# Fitting a nanobody to an aldolase surface

A lysine stands at the end of a helix, beside a patch of phenylalanines and valines, on the target: 2,4-dihydroxyhept-2-ene-1,7-dioic acid aldolase from Gammaproteobacteria, possibly just one domain of it. All structures and outcomes here are computed predictions, not laboratory measurements.

Target: MFQAQTTVQAQKADKYIKTLAKHFSKKVTVENNEGVSKIIFSMGTCKMTLNNDTISLHCESSHQDGLEVVKDIISSHLIMLKELRSISIEWQDEMLIKD

Starting nanobody: QVQLVESGGGLVQAGDSLRLSCAASGRTFSIAAMGWFRQALGKEREFVAVITGLSRRTYYTDSVKGRFTISRDNAKNTVYLQMNSLKPEDTAVYYCARDDYGLGGLDRGPSFYDYWGQGTQVTVSS

Here is the predicted structure of the unmutated complex.
């Protein structure tokens, strides 16, 4: 399982998670729980978690190239949000090995 | 409002090269995934290539790998398809497509693309 994580700061973080979740739900399955939204793509997922003014983003895929596309999808949409237009998004990548 | 206009099609011989261009209008070109599809007479539109917006990752259908190259120039809002070593089976109308959701990098079907050009004919004679 390939993973990538990042965080972004926004005063409107709660609204932004809801806006993104609603947007993607027009094309893919989105699971919403209090403060957490999970976007389910054909070859990966992204979980968005609200912590005060922080959005934590956790992307997963069983394929490395699938992970890279999920990261692109999420980054593209984050920088369309007003507070985030000029940020540089840095992902921390890792591969989970089950023991 | 997004408009896509393809150009560069024509009649060529097998083994020749051709470069297609797609001029895009509208905002946020640099973050959209851009794709090329083709439709041969009597067949369904099929995926050819896609380039993602931010990381510019590229993906190709197997029959064109090593022969076709997709690229983009964000300053000119243009995506290109360089087609080398053309074969008669490459004969088709080629369509530029834009995917604002980015899903085309994961799913290669035309239903995930929001905007389409008018198409440009490519004919490869033997």
């Amino acid at each position: 399982m390939f993973q990538a994580q990042t965080t972004v700061q926004a005063q409107k973080a709660d609204k932004y998670i809801k806006t993104l979740a609603k947007h993607f739900s027009k094309k893919v399955t989105v699971e919403n729980n209090e403060g957490v939204s999970k976007i389910i793509f054909s070859m990966g997922t992204c979980k968005m978690t609200l912590n005060n003014d922080t959005i934590s983003l956790h992307c997963e895929s069983s394929h490395q190239d699938g992970l890279e596309v999920v990261k692109d999808i999420i980054s593209s949409h984050l920088i369309m949000l007003k507070e985030l237009r000029s940020i540089s998004i840095e992902w921390q990548d890792e591969m989970l090995i089950k023991d | 409002q997004v408009q896509l206009v393809e150009s560069g099609g024509g009649l060529v011989q097998a083994g020749d090269s051709l470069r297609l261009s797609c001029a895009a209008s509208g905002r946020t070109f640099s973050i959209a995934a851009m794709g090329w599809f083709r439709q041969a007479l009597g067949k369904e539109r099929e995926f050819v290539a896609v380039i993602t917006g931010l990381s510019r990752r590229t993906y190709y259908t197997d029959s064109v790998k090593g022969r076709f190259t997709i690229s983009r120039d964000n300053a000119k809002n243009t995506v290109y398809l360089q087609m080398n070593s053309l074969k008669p089976e490459d004969t088709a109308v080629y369509y530029c497509a834009r995917d604002d959701y980015g899903l085309g990098g994961l799913d290669r079907g035309p239903s995930f693309y929001d905007y389409w050009g008018q198409g440009t004919q490519v004919t490869v004679s033997s």

Numbering runs sequentially along each chain, without an antibody scheme. The lysine is target Lys27, approached by the binder's CDR3 loop, while CDR1 and CDR2 face the helix spanning target Asp65 to Met80. Each trial mutates the template, the best binder so far, and is compared with it.

## Trial 1

Q: What does S55D+Y101R do?

A: It ranks far lower and is dropped. In the template, binder Ser55 in CDR2 hydrogen-bonds to target Asp72, while binder Tyr101 in CDR3 rests against target His23, Phe24 and Lys27. The variant has no reliable pose. Both mutations bring like charges together, so either could be responsible.

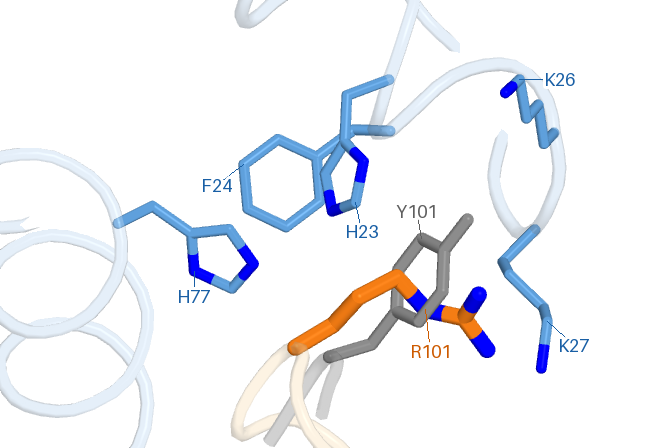
Y101R overlaid on the earlier pose near target His23, Phe24 and Lys27, with the old side chain gray, the new orange and target residues blue. The close-ups each come from a single predicted structure, whose polar contacts are dashed; a bond that most other predictions lack is treated as absent in the text.

## Trial 2

Q: How does S55T+Y101N compare?

A: The modelled interface deteriorates sharply, and the template stays. No dependable pose emerges. Threonine keeps the hydroxyl offered to target Asp72 but adds a branch, while asparagine gives up the ring beside target Phe24. Their effects cannot be separated.

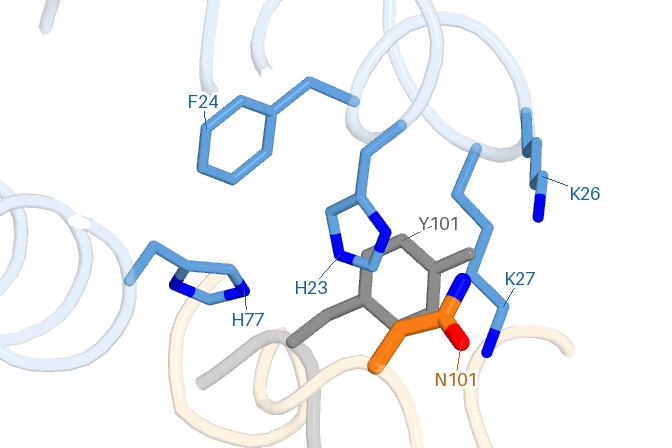
Y101N beside target His23, Phe24 and Lys27.

## Trial 3

Q: What follows from L54S+G105A?

A: The ranking is about level, so the template is kept. Binder Leu54 in CDR2 touches target Ser75 and Ser76, whereas serine reaches only Ser76. In CDR3, Ala105 grazes target Val69 just as glycine does. Small side chains appear tolerable at both positions.

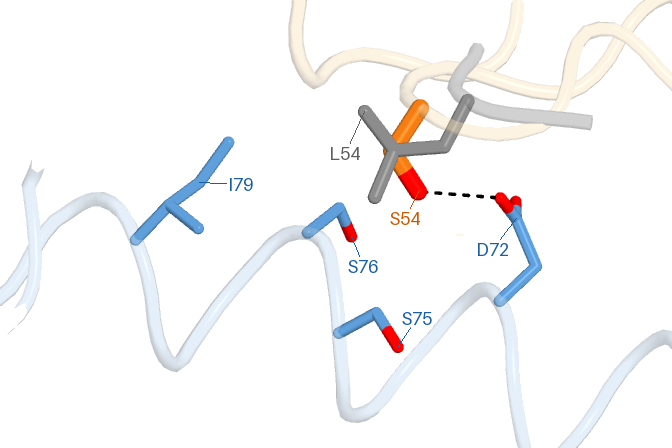
L54S near target Ser75 and Ser76.

## Trial 4

Q: Where does T52N+F112E rank?

A: It is far inferior by the score and is discarded. The template's Thr52 in CDR2 hydrogen-bonds to target Asp72, and its Phe112 in CDR3 brushes target Lys27. Asparagine could in principle keep the bond, and glutamate could attract the lysine, but the model cannot place the variant confidently.

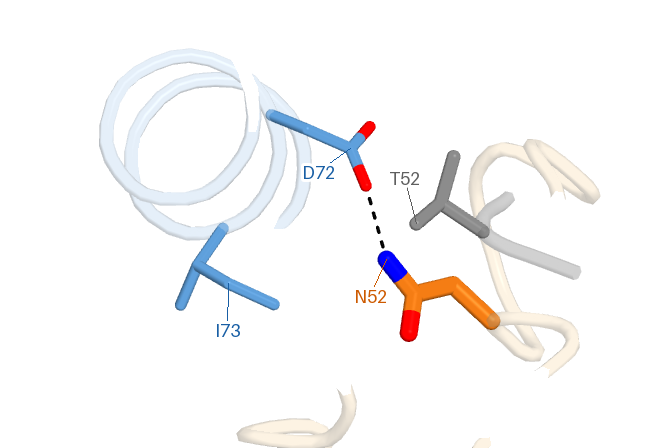
T52N beside target Asp72 and Ile73.

## Trial 5

Q: What is the effect of I31L+Y59F?

A: The modelled interface improves, making this the template. Binder residue 31 in CDR1 trades target Ser76 for Ile79 while keeping Met80, which gives leucine two nonpolar partners. Phe59 in CDR2, lacking tyrosine's hydroxyl, keeps target Val69 and leaves Asp65. Elsewhere, binder Tyr101 gains a hydrogen bond to the target His23 backbone, and binder Thr52 loses its bond to target Asp72. A closer hydrophobic match may explain the gain.

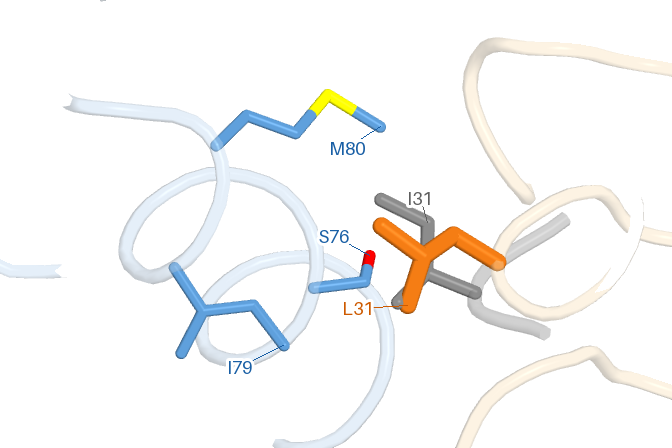
I31L near target Ser76, Ile79 and Met80.

## Trial 6

Q: How does L103V+D114F fare?

A: The pair is computed to be strongly unfavorable and is dropped. The template's Leu103 in CDR3 nestles against target Lys27, Val28 and Phe41, and its Asp114 forms a salt bridge with Lys27. The variant's pose is uncertain, but valine has less reach and phenylalanine cannot supply the charge.

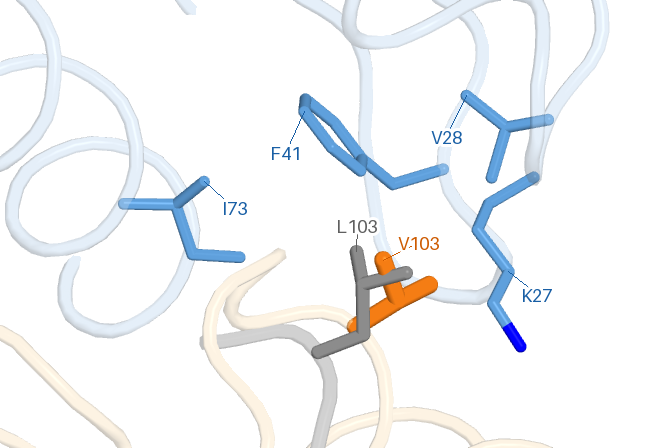
L103V near target Lys27, Val28 and Phe41.

## Trial 7

Q: What happens with L54Y+G105N?

A: It ranks much lower, leaving the template unchanged. No trustworthy pose is found. Binder position 54, against target Ser75 and Ser76, and position 105, near target Val69, both accept small residues in trial 3. These larger polar ones may crowd the helix.

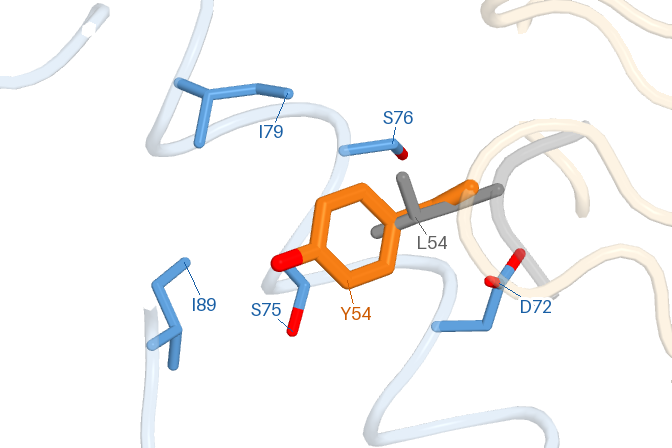
L54Y near target Asp72, Ser75, Ser76 and Ile79.

## Trial 8

Q: How does T52A+L103F perform?

A: It is inferior by the score and is set aside. Binder Ala52, like threonine, only skims target Asp72. Phe103 keeps leucine's partners and adds target Phe24 and Ile73. Meanwhile, binder Arg57 gains a salt bridge to target Asp72, and the backbone of binder Ser55 loses its hydrogen bond there. The ring may shift the fit, or the threonine may support CDR2; broader contact is no guarantee.

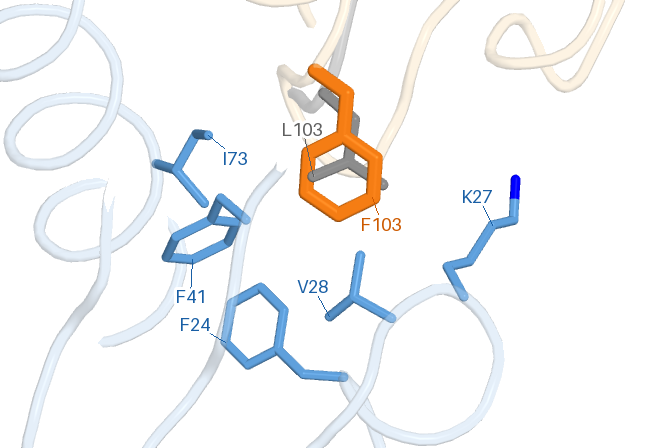
L103F among target Phe24, Lys27, Val28, Phe41 and Ile73.

## Trial 9

Q: What does Y101N+L106I change?

A: It is expected to hurt greatly and is not kept. The template's Tyr101 both packs against target His23, Phe24 and Lys27 and bonds to the His23 backbone. Its Leu106 in CDR3 meets target Phe41, Val69 and Ile73. As in trial 2, a variant with Asn101 has no credible pose, which casts suspicion on losing the ring without clearing Ile106.

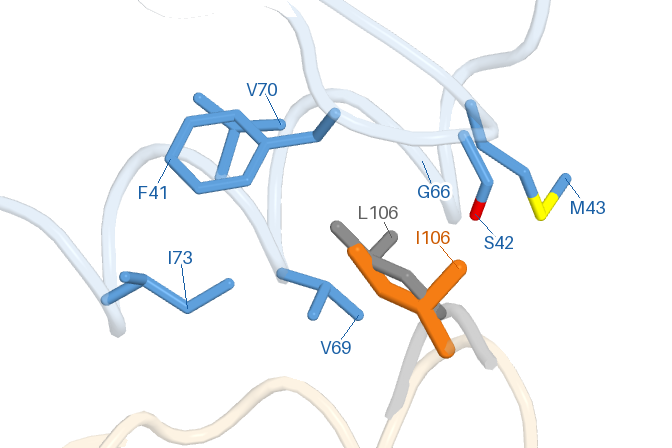
L106I near target Phe41, Val69 and Ile73.

## Trial 10

Q: How does L106I+F112W rank?

A: It ranks lower, and the template stands. Binder Ile106 keeps target Val69 but loses Phe41 and Ile73, suggesting that branching near the backbone fits this hydrophobic patch poorly. Trp112 leans on target Val28, replacing Phe112's backbone hydrogen bond to target Lys27. Binder Arg57 gains a salt bridge to target Asp65, while binder Tyr101 loses its bond to target His23.

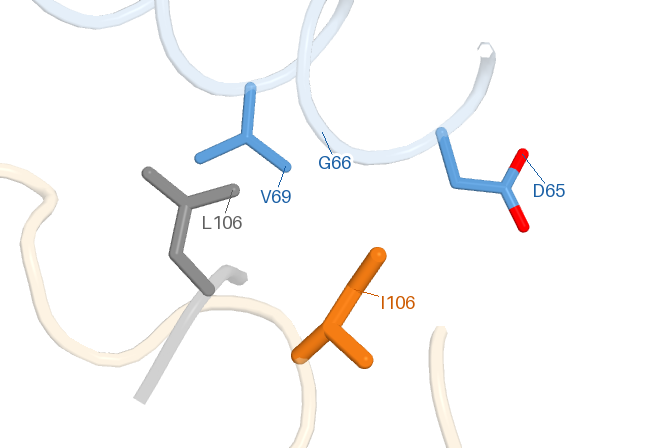
L106I near target Asp65, Gly66 and Val69, with the old binder overlaid on the new pose.

## Trial 11

Q: What comes of L54F+F59Y?

A: The modelled interface deteriorates, so neither is adopted. Binder Phe54 adds target Asp72 and Ile79 to leucine's contacts with Ser75 and Ser76. The restored Tyr59 meets target Val69, as phenylalanine does, and binder Tyr101 loses its bond to target His23. Together with trial 7, this hints that a ring at 54 is too bulky, though the hydroxyl at 59 may contribute.

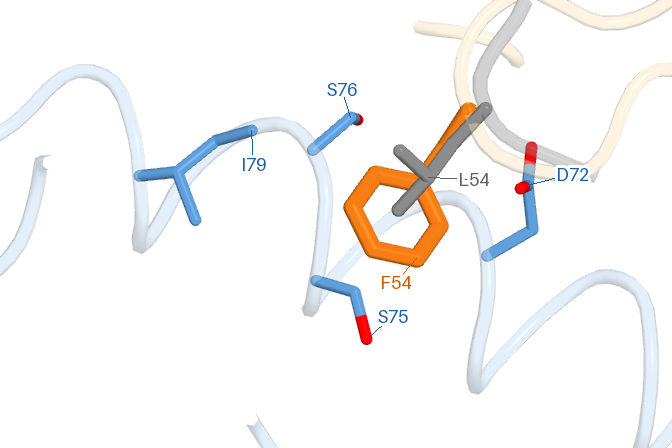
L54F against target Asp72, Ser75, Ser76 and Ile79.

## Trial 12

Q: What does R57L+F112Y do?

A: It is superior by the score and becomes the template. In CDR2, Leu57 gives up arginine's salt bridge to target Glu68 but still lies against that residue and adds Val69. Tyr112 rests on target Lys27 in place of the backbone hydrogen bond, and binder Ser55 gains packing against target Asp72. An exposed salt bridge competes with water, so covering the valine may be worth more.

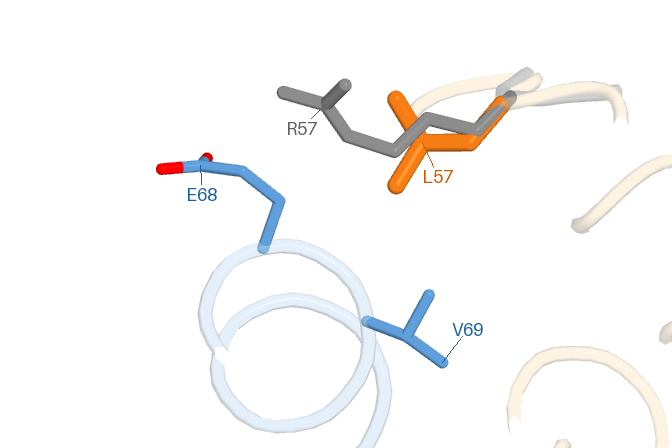
R57L beside target Glu68 and Val69.

## Trial 13

Q: How does G105Y+D114R compare?

A: It is computed to be highly unfavorable and is discarded. Binder Tyr105 makes fuller contact with target Val69, but binder Phe59 loses both Val69 and Asp65. Arg114 forfeits the salt bridge to target Lys27 and finds no stable partner, and binder Tyr101 loses its bond to target His23. Binder Asp100 and Leu106 gain contacts with target His77 and Met43, respectively. Charge reversal and crowding are both plausible causes.

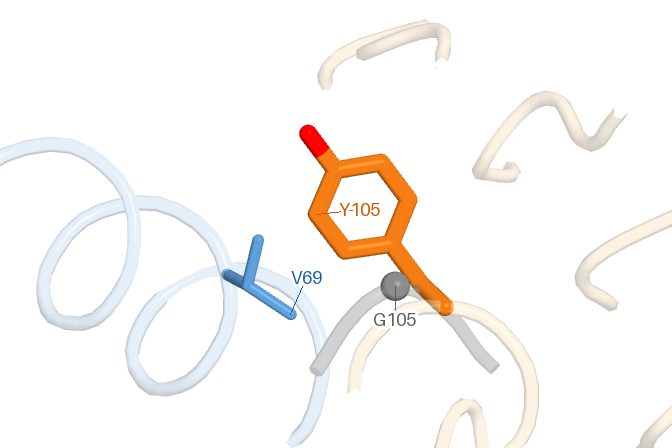
G105Y beside target Val69.

## Trial 14

Q: What is the result of G53A+R108P?

A: It ranks higher and is carried forward. Where binder Gly53 in CDR2 hardly reaches target Asp72, Ala53 makes a backbone hydrogen bond to it. Binder Leu54 adds another and reaches target Ile79, though binder Ser55 loses its packing against Asp72. Neither arginine nor proline at CDR3 position 108 contacts the target consistently. Both mutations restrict backbone motion and may steady their loops.

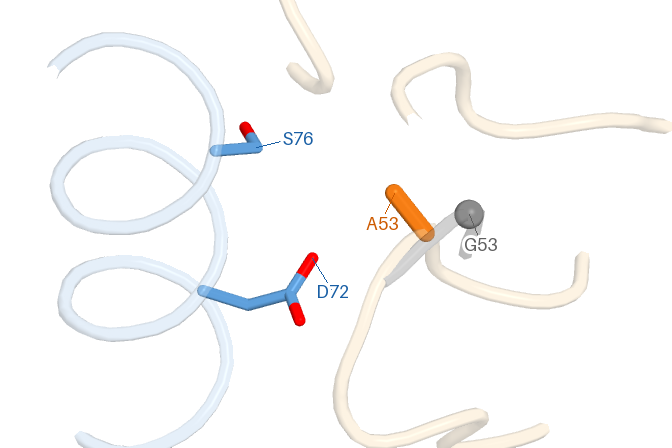
G53A near target Asp72 and Ser76.

## Trial 15

Q: How does Y112S+D114E fare?

A: The pair is expected to help and enters the template. Binder Tyr112 now only brushes target Lys27, and serine does likewise. Glu114 preserves the salt bridge with a longer side chain. Binder Ser111 gains a backbone hydrogen bond to that lysine, while binder Tyr101 loses its bond to target His23. Less bulk and a longer acid may let CDR3 settle around the lysine.

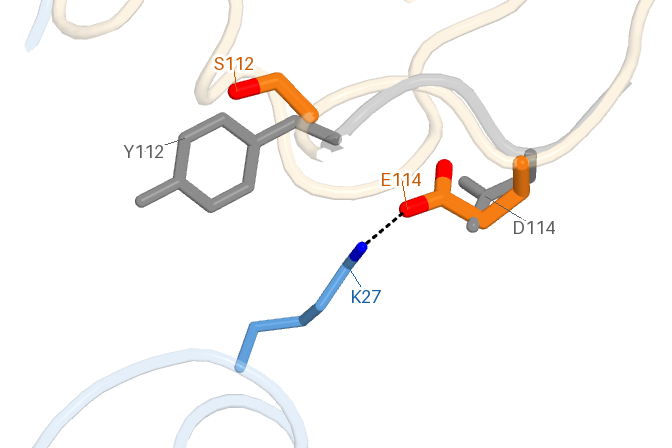
D114E and Y112S beside target Lys27.

## Trial 16

Q: What follows from L57Y+L106R?

A: It is far inferior by the score and is dropped. The template's Leu57 covers target Glu68 and Val69. Its Leu106 sits among target Phe41, Gly66, Val69, Val70 and Ile73, with a backbone hydrogen bond to Ser42. The variant cannot be placed reliably. Burying arginine in such nonpolar surroundings is probably costly, though Tyr57 may also interfere.

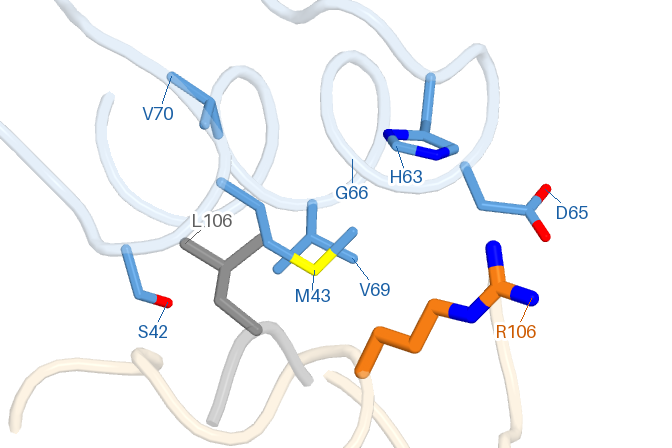
L106R overlaid on the earlier pose near target Ser42, Gly66, Val69 and Val70.

## Trial 17

Q: Where does L57M+Y101R rank?

A: It ranks far lower and is not kept. Binder Met57 retains target Glu68 and Val69 and adds Asp65. Arg101 keeps target His23 and Lys27 but loses Phe24, and binder Glu114 loses its salt bridge to Lys27. Binder Leu31 and Thr52 gain packing against target Ser76 and Val69, respectively. Arg101 also accompanies the large drop in trial 1, suggesting that it is a poor neighbor for the lysine.

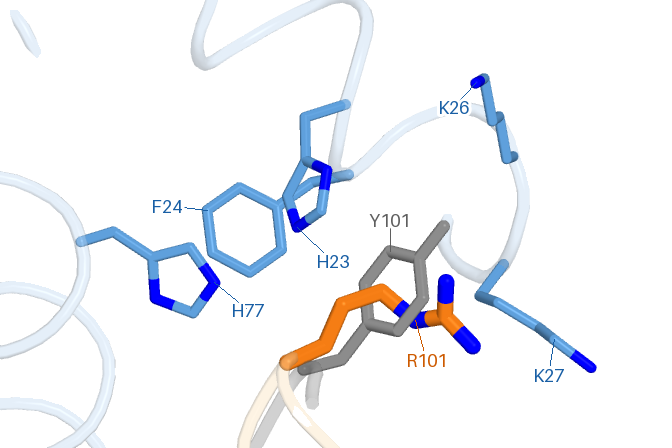
Y101R beside target His23, Phe24 and Lys27.

## The resulting design

The best design comes from trial 15 and carries I31L+G53A+R57L+Y59F+R108P+F112S+D114E relative to the start. It ranks far higher than the start, with a confidently predicted interface.

Final nanobody: QVQLVESGGGLVQAGDSLRLSCAASGRTFSLAAMGWFRQALGKEREFVAVITALSRLTFYTDSVKGRFTISRDNAKNTVYLQMNSLKPEDTAVYYCARDDYGLGGLDPGPSSYEYWGQGTQVTVSS

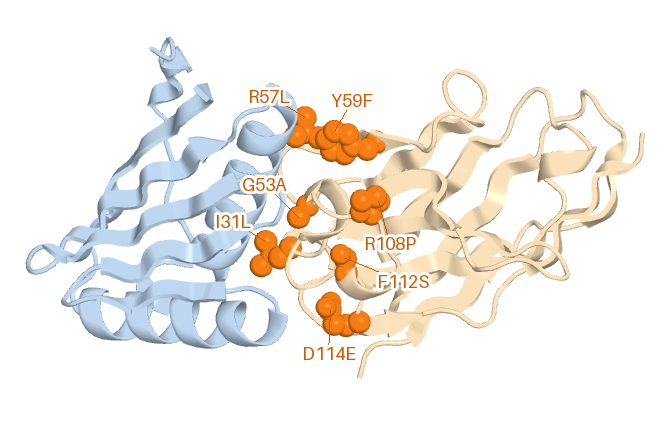
The whole final complex, with the target pale blue, the binder pale orange and side chains that differ from the start as orange spheres.

## What the target wants

Mutations are tested only in pairs, so individual preferences remain inferences. In CDR3, the predictions favor tyrosine at 101 against target His23, Phe24 and Lys27, and leucines at 103 and 106 on the hydrophobic patch around target Phe41. They favor an acid at 114 to pair with target Lys27, while 112 needs no ring.

Along the opposite helix, they favor leucine at binder 31 for target Ile79 and Met80, and nonpolar side chains at 57 and 59 over target Val69. Binder Ala53, Leu54 and Ser55 offer backbone hydrogen bonds to target Asp72, joined by the serine's hydroxyl.

The predictions disfavor variants that replace binder Tyr101, Leu103 or Leu106, remove the acid at 114, put a ring at 54, or enlarge 105 beyond alanine. Matching shape and charge appears to matter more than adding contacts.